Shaping a minibinder against a cyclic nucleotide-binding protein

The starting design is a 94-residue minibinder that lays two helices against a helical patch of its target, a cyclic nucleotide-binding domain-containing protein from Gammaproteobacteria. All structures and changes in binding here are computed predictions, not laboratory measurements.

Target: MTLQELFEEYAALKQYRPGEIIFKAGEAGIEMYLIQSGEVEIHNGKNLIRTLKPGDLFGEMALIGNEPRSATAIAKTHCNLIPVDENRFLFLVRQNPYFSLYVMEILATRLRSHV

Starting design: NEKEEEEEELDERILSLLKELFRGAFENEDPDLFRITKFLFKNIIKFYEEPEVFKEFFEIMEELKEKVKKNPDVFGEFEDEVDEMLEYLEEKIQ

Co-folded model of the target and the binder:
């Protein structure tokens, strides 16, 4: 399954308008998000940590336990997001080796930018 | 053939990225990155059930454990995660 096929399978995207909070630091969360369209800002308190673009992911710490959100995610523009919980994530990883590569390339890019 | 070469290139890139992420989590003092990398590793490594692959990661975890021992004030938050990885890999090698 390609990323294009993944996006076409989701009938119930989550939509956000500019300025809407997707989740706040300290909230419980069970889903990460893939950005189909729009831009998302990640904040640690008042600090903008990064701006994410279509094809990026965020909220991945939800996959590894009952951890509160470590940052606040805010829609910078109108956004269409694909919600992915742990079961869906594992399914994608096992069914599509390019999804695994896609996830790790994003994390490695963030690492190389020292954020 | 092209399919086999593509799969080998994909495998090599995935394994290389996992190594980069584990070491980079230490270099950037980012235990959360280590935890998500561990999650990815455990769910991806099932496709690479070769003793040499497990031994490579075991050696990396031993290297990181030495960093924890030498600088516990800096790397102490990683100790449980590194120990869990060592135990996991030791079981897989046997």
């Amino acid at each position: 399954m390609t990323l294009q096929e993944l996006f076409e399978e989701y009938a119930a995207l989550k939509q956000y308008r500019p300025g809407e909070i997707i989740f706040k630091a300290g909230e419980a969360g069970i889903e990460m998000y893939l950005i189909q369209s729009g831009e998302v800002e990640i904040h640690n308190g008042k600090n903008l940590i990064r701006t994410l673009k279509p094809g990026d992911l965020f909220g991945e710490m939800a996959l590894i336990g009952n951890e509160p959100r470590s940052a606040t995610a805010i829609a910078k523009t109108h956004c269409n997001l694909i919600p992915v919980d742990e079961n869906r994530f594992l399914f994608l990883v096992r069914q599509n080796p390019y999804f695994s590569l896609y996830v790790m390339e994003i994390l490695a890019t963030r690492l190389r930018s020292h954020v | 053939n092209e399919k086999e070469e593509e799969e080998e290139e994909l495998d090599e890139r995935i394994l290389s990225l996992l190594k980069e992420l584990f070491r980079g989590a230490f270099e950037n003092e980012d235990p959360d990155l280590f935890r998500i990398t561990k999650f990815l590793f455990k769910n991806i490594i099932k496709f690479y059930e070769e003793p040499e692959v497990f031994k490579e990661f075991f050696e990396i975890m031993e290297e990181l454990k030495e960093k924890v021992k030498k600088n516990p004030d800096v790397f102490g938050e990683f100790e449980d995660e590194v120990d869990e990885m060592l135990e996991y890999l030791e079981e897989k090698i046997q």

The binder's first helix runs along the target's Leu101, Met104 and Ala108, with salt bridges from binder Arg13 to target Glu105 and binder Glu20 to target Arg112. The second helix meets the target's Met61, Leu63, Ile64, Phe89 and Leu90. Each candidate makes replacements in the baseline, the best binder so far, and is compared with it.

What do E20M, I36D and F39I do together? Predicted affinity falls sharply. No reliable bound arrangement emerges, so only the old contacts offer clues. Methionine cannot keep the salt bridge to target Arg112, aspartate brings negative charge to a position beside target Glu60, and isoleucine removes a ring lying against target Leu63, Ile64, Phe89 and Leu90.

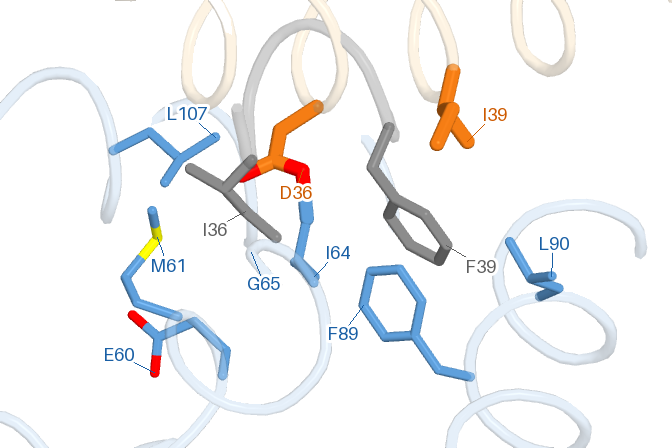
I36D and F39I near target Glu60, Ile64, Phe89 and Leu90, with old side chains gray, new ones orange and target residues blue. Each close-up shows one of several predicted models, with close polar atoms joined by dashes; some don't hold up in repeat predictions, and the text doesn't count them.

How does the milder set E20D, F39I and I44V fare? It comes out far behind in the prediction, with its placement uncertain. Each replacement keeps the charge or greasiness but shrinks the side chain, perhaps leaving it short of its target partners: Arg112, the patch around Phe89, and Ser100 and Met104, respectively.

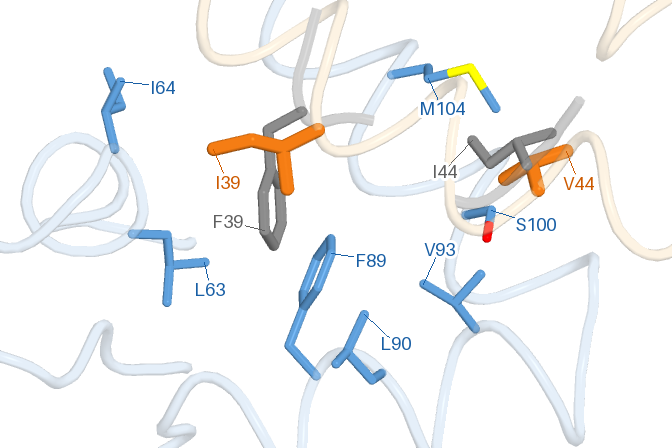
F39I and I44V with target Leu63, Ile64, Phe89, Ser100 and Met104.

What happens with F41S, in the second helix? Predicted binding is essentially unchanged, and the baseline stays. Neither side chain makes steady contact with the target, which probably explains the tolerance. Binder Phe39 picks up target Glu86, to no evident benefit.

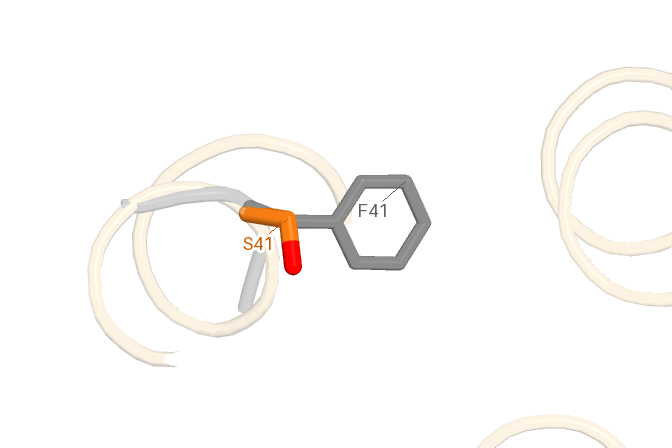
F41S, with no target residue near enough to draw.

What about E20I, A25G and K46Y? Predicted binding is greatly reduced. Ile20 gives up the salt bridge to target Arg112 and only grazes target Leu111, as position 25 does before and after. Tyr46 removes a positive charge near target Arg94 but hardly reaches that residue. Any relief from repulsion may be outweighed by the lost bridge or by glycine loosening the helix.

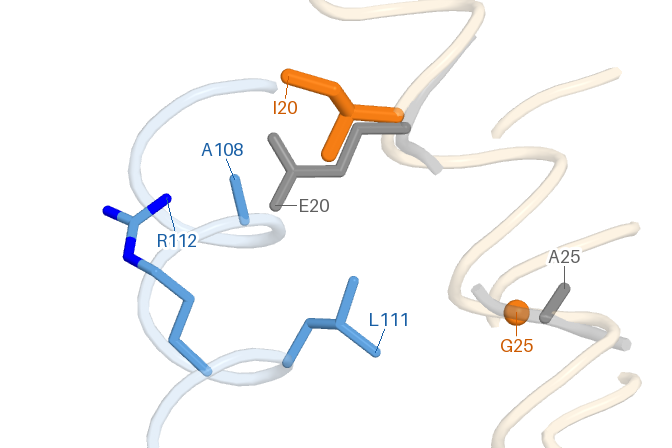
E20I and A25G beside target Ala108, Leu111 and Arg112.

What follows from L10W, F39Q and K46W? Predicted affinity drops steeply. Trp10 keeps target Leu101 but loses Pro97, while Trp46 rests against target Arg94. Polar Gln39 retains only Leu90 of the target's hydrophobic patch. Other contacts shift too, including losses at target Met61 and Leu111, so the damage cannot be assigned to one replacement.

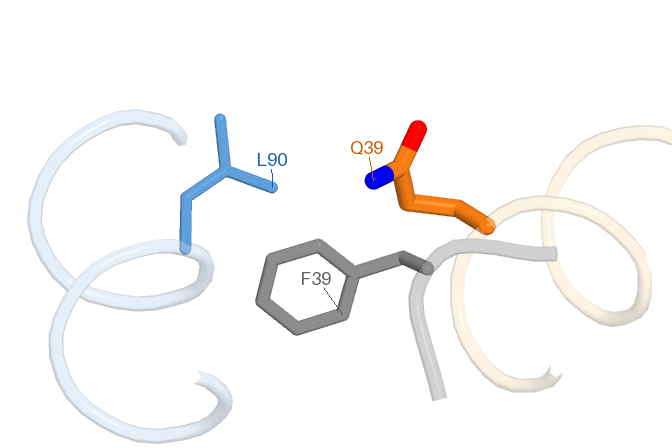
F39Q near target Leu90, with the old binder overlaid on the new pose.

How do E20D, N28Q and F39H compare with the baseline? They come out well behind in the prediction, without a dependable docking position. Asp20 has less reach toward target Arg112, and Gln28 lengthens a side chain that met target Leu111. His39 keeps a ring, but a smaller, more polar one that may suit the hydrophobic patch poorly.

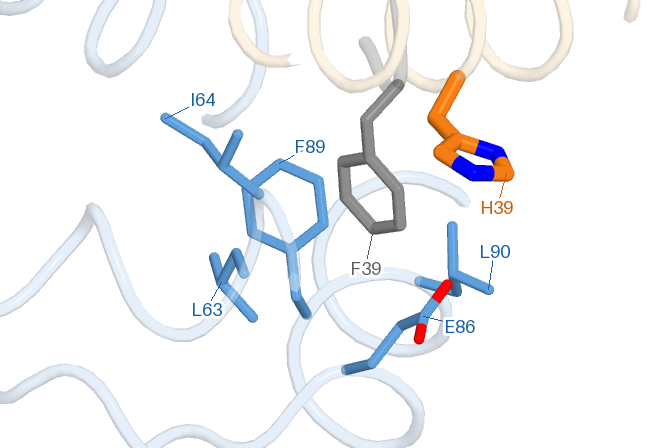
F39H among target Leu63, Ile64, Glu86, Phe89 and Leu90.

What is the effect of R13K, E20F and D32M? Predicted binding is much reduced. Lys13 preserves the salt bridge to target Glu105, and Met32 still meets target Met61. Phe20 spreads over target Ala108, Leu111 and Arg112 but forms no salt bridge. That loss is the most visible suspect, suggesting that added hydrophobic contact need not compensate for a charge pair.

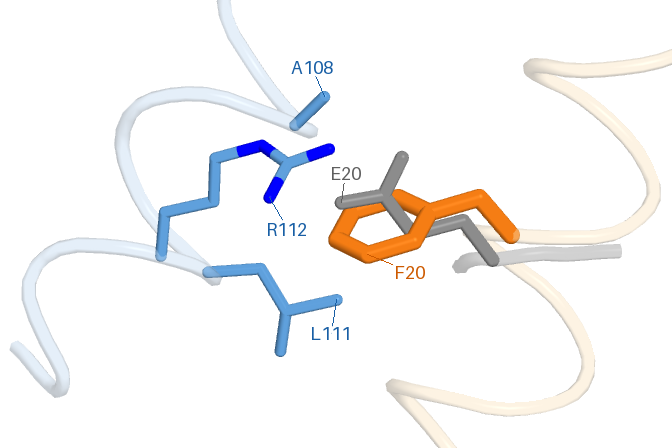
E20F against target Ala108, Leu111 and Arg112.

Where do E20W, I36V and N43W lead? Predicted affinity falls a long way, and the model cannot place the binder with confidence. Trp20 removes the charge facing target Arg112, Val36 trims the side chain against target Glu60, and Trp43 may crowd target Leu90, which the small asparagine touched.

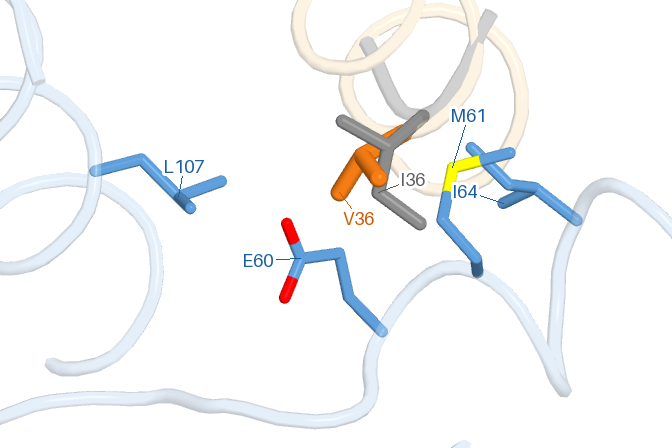
I36V near target Glu60, Met61, Ile64 and Leu107.

What does L17V do on its own? Predicted binding is improved, and this candidate becomes the baseline. In the first helix, Leu17 touched target Met104 and Glu105, whereas valine keeps just Met104. Binder Leu33 also gains target Leu111. The shorter side chain may let the helices settle better, though that new contact also appears in candidates that fell behind and cannot be the whole explanation.

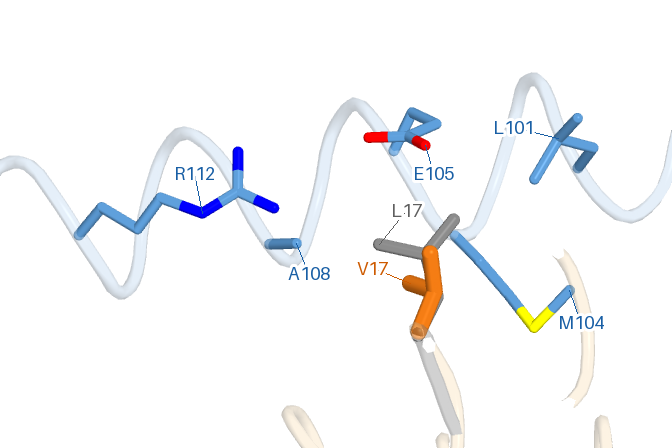
L17V with target Leu101, Met104, Glu105, Ala108 and Arg112.

With Val17 in place, what does L40K do? Predicted affinity plunges, and no trustworthy complex is modelled. Binder Leu40 lay against the target's hydrophobic Phe89 and Val103. Lysine would probably have to bury its charge there, paying to shed water with no compensating partner.

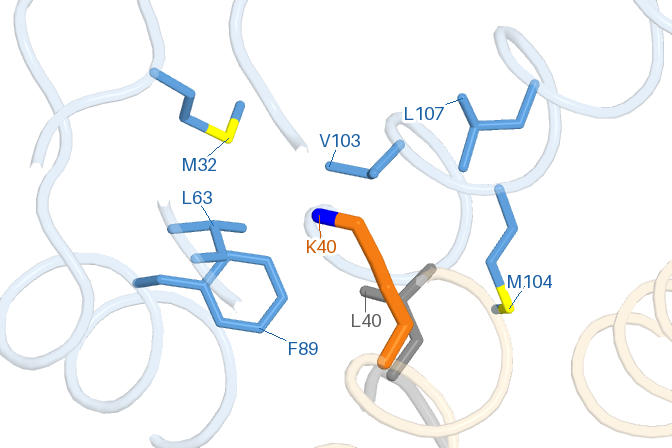
L40K overlaid on the earlier design's pose, near target Phe89, Val103, Met104 and Leu107.

How does the combination of L18M, E20L and F39N turn out? It lands far behind in the prediction, with no settled binding mode. Met18 alters a contact with target Met104, and Leu20 cannot pair with target Arg112. Asn39 puts a small polar group where the ring met target Leu63, Glu86 and Phe89. Any of these could contribute.

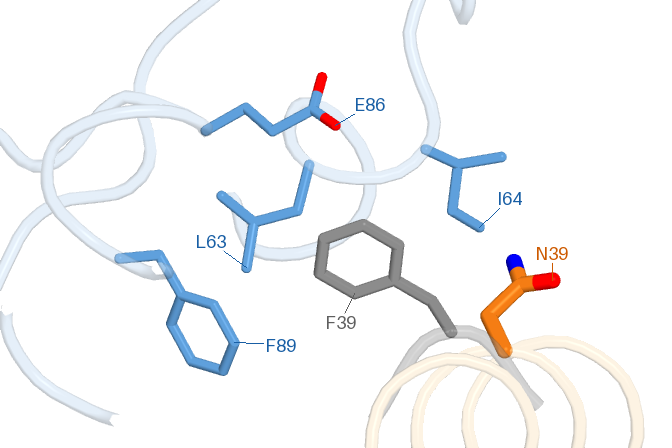
F39N overlaid on the earlier design's pose, near target Leu63, Ile64, Glu86 and Phe89.

What comes of moving a single branch point with L21I? Predicted binding is strongly reduced. Binder Leu21 reaches target Met104, Leu107 and Ala108, but isoleucine loses Leu107. The two side chains are equal in size and similarly greasy, so shape probably matters: isoleucine branches nearer the backbone and seems to fill this space less well.

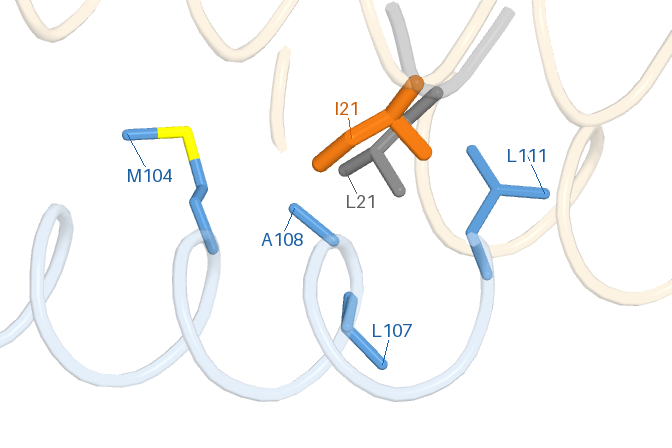
L21I against target Met104, Leu107, Ala108 and Leu111.

What do E6I, L10Y and R13L do near the start of the first helix? Predicted affinity falls heavily, and the binder's position becomes unclear. Glu6 had no steady target partner. Tyr10 enlarges a side chain fitted against target Pro97, Tyr98 and Leu101, while Leu13 removes a positive charge from beside target Leu101. Their separate effects are unresolved.

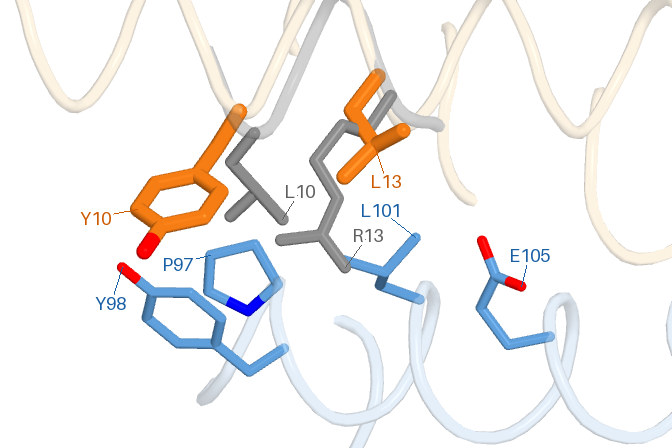
L10Y and R13L near target Pro97, Tyr98, Leu101 and Glu105.

And L18I, L33N and N43Q? This candidate trails far behind in the prediction and yields no convincing complex. Asn33 is polar where leucine covered target Leu107 and Leu111, a plausible cost. Ile18 changes the branching against target Met104, and Gln43 adds length against target Leu90, so either might also fit poorly.

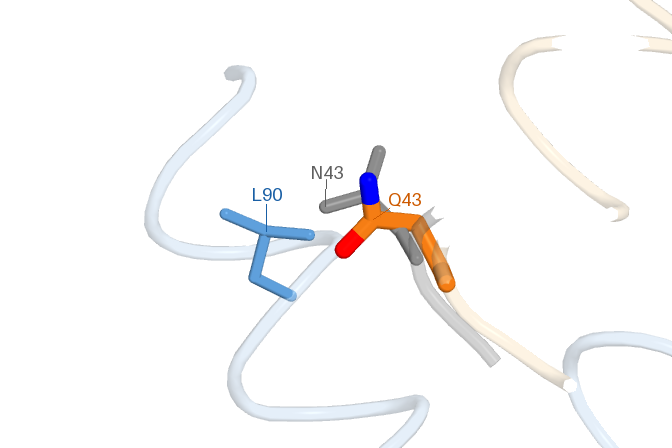
N43Q beside target Leu90.

What results from L40I, F47S and Y48H? Predicted affinity rises, and all three join Val17 in the new baseline. Ile40 stays hydrophobic but trades target Phe89 and Val103 for Met104. Ser47 touches target Arg94, where the previous baseline's phenylalanine had no steady contact, and loop position 48 stays off the target.

Elsewhere, binder Val17, Ile36 and Asn43 gain target Leu101, Leu107 and Phe89, respectively. Binder Asn28 and Leu33 lose target Leu111 and Leu107, and binder Arg35 loses its salt bridge to target Glu67. The interface appears to resettle, and no single replacement can take the credit.

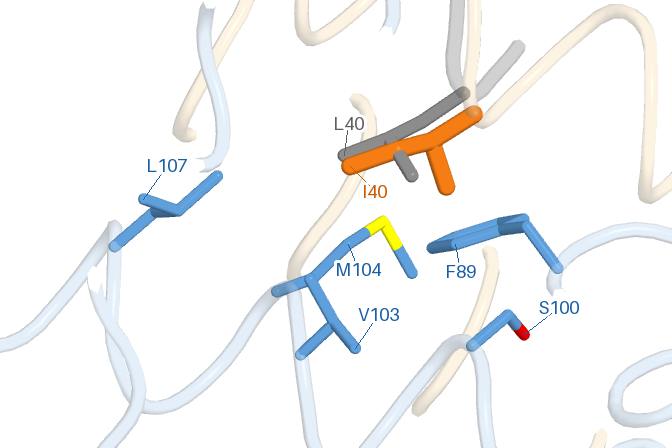
L40I among target Phe89, Ser100, Val103, Met104 and Leu107.

How does L10Y behave alone on this baseline? Predicted binding is reduced. Binder Leu10 touched target Tyr98. Tyrosine keeps that contact and also reaches target Pro97, hydrogen bonding to its backbone. These contacts do not explain the decline, but they show that an extra hydrogen bond is no guarantee of a better prediction.

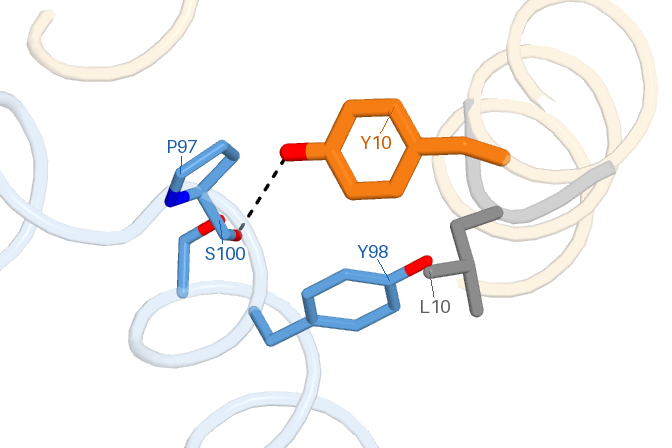
L10Y near target Pro97, Tyr98 and Ser100.

What happens with E20P, D32Y and S47D? Predicted affinity falls drastically, leaving the bound arrangement in doubt. Proline removes the salt bridge to target Arg112 and may distort the first helix. Tyr32 adds bulk at target Met61. Asp47 could in principle pair with target Arg94, but there is no reliable structure to show it.

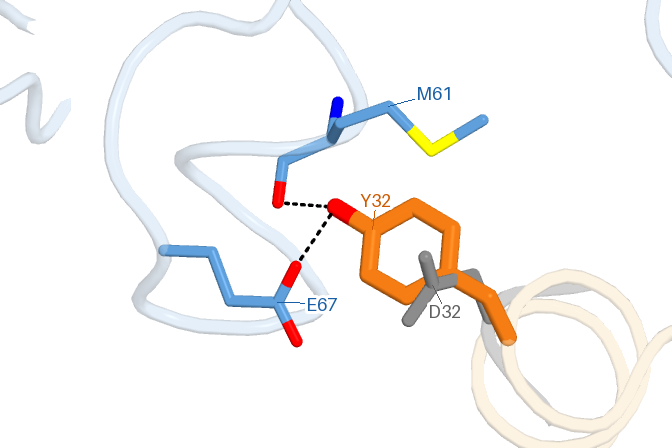
D32Y near target Met61 and Glu67.

What does adding a hydroxyl through F39Y do? The candidate comes out far behind in the prediction. Tyr39 keeps target Ile64 and Phe89 and hydrogen bonds to target Glu86, but loses target Leu63. Binder Leu33, Asn43 and Ser47 also lose target Leu111, Phe89 and Arg94, respectively. Accommodating the hydroxyl may shift the ring and its helix, costing more than the bond returns.

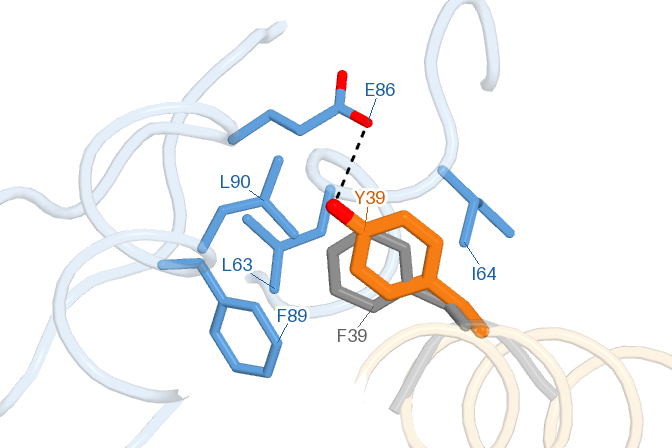
F39Y among target Leu63, Ile64, Glu86, Phe89 and Leu90.

The best design overall carries L17V, L40I, F47S and Y48H. It comes out ahead of the start in the prediction, with a confidently modelled interface.

Final design: NEKEEEEEELDERILSVLKELFRGAFENEDPDLFRITKFIFKNIIKSHEEPEVFKEFFEIMEELKEKVKKNPDVFGEFEDEVDEMLEYLEEKIQ

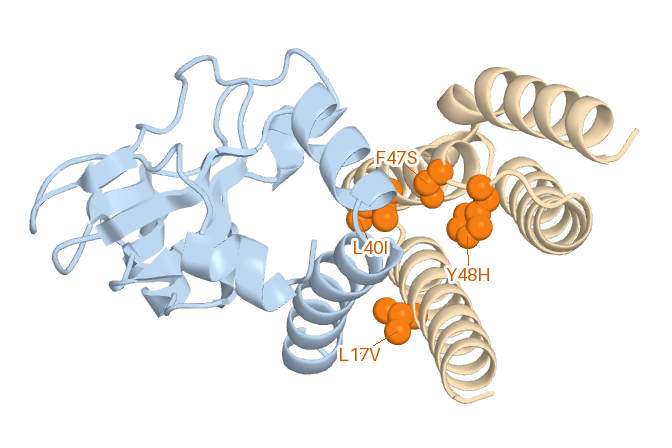
The whole final complex, with the target pale blue, the binder pale orange and side chains that differ from the start as orange spheres.

The predictions favor a closely fitted hydrophobic core. On the first helix, that means a compact valine at binder position 17 and leucine at 21, which reaches target Leu107. Both join binder Ile14, Leu18, Ile40 and Ile44 around target Met104. Leucine is preferred to tyrosine at binder position 10. On the second helix, the predictions favor phenylalanine at 39, against target Leu63, Ile64 and Phe89, and an uncharged, greasy side chain at 40.

At the edge, binder Glu20 looks worth keeping opposite target Arg112: every candidate replacing it falls far behind, although each carries other replacements too. Serine at binder position 47 suits the best model, but its benefit is never isolated. The predictions argue against burying charge, swapping side chains on similarity alone, and adding bulk or a hydrogen bond at the expense of the existing fit.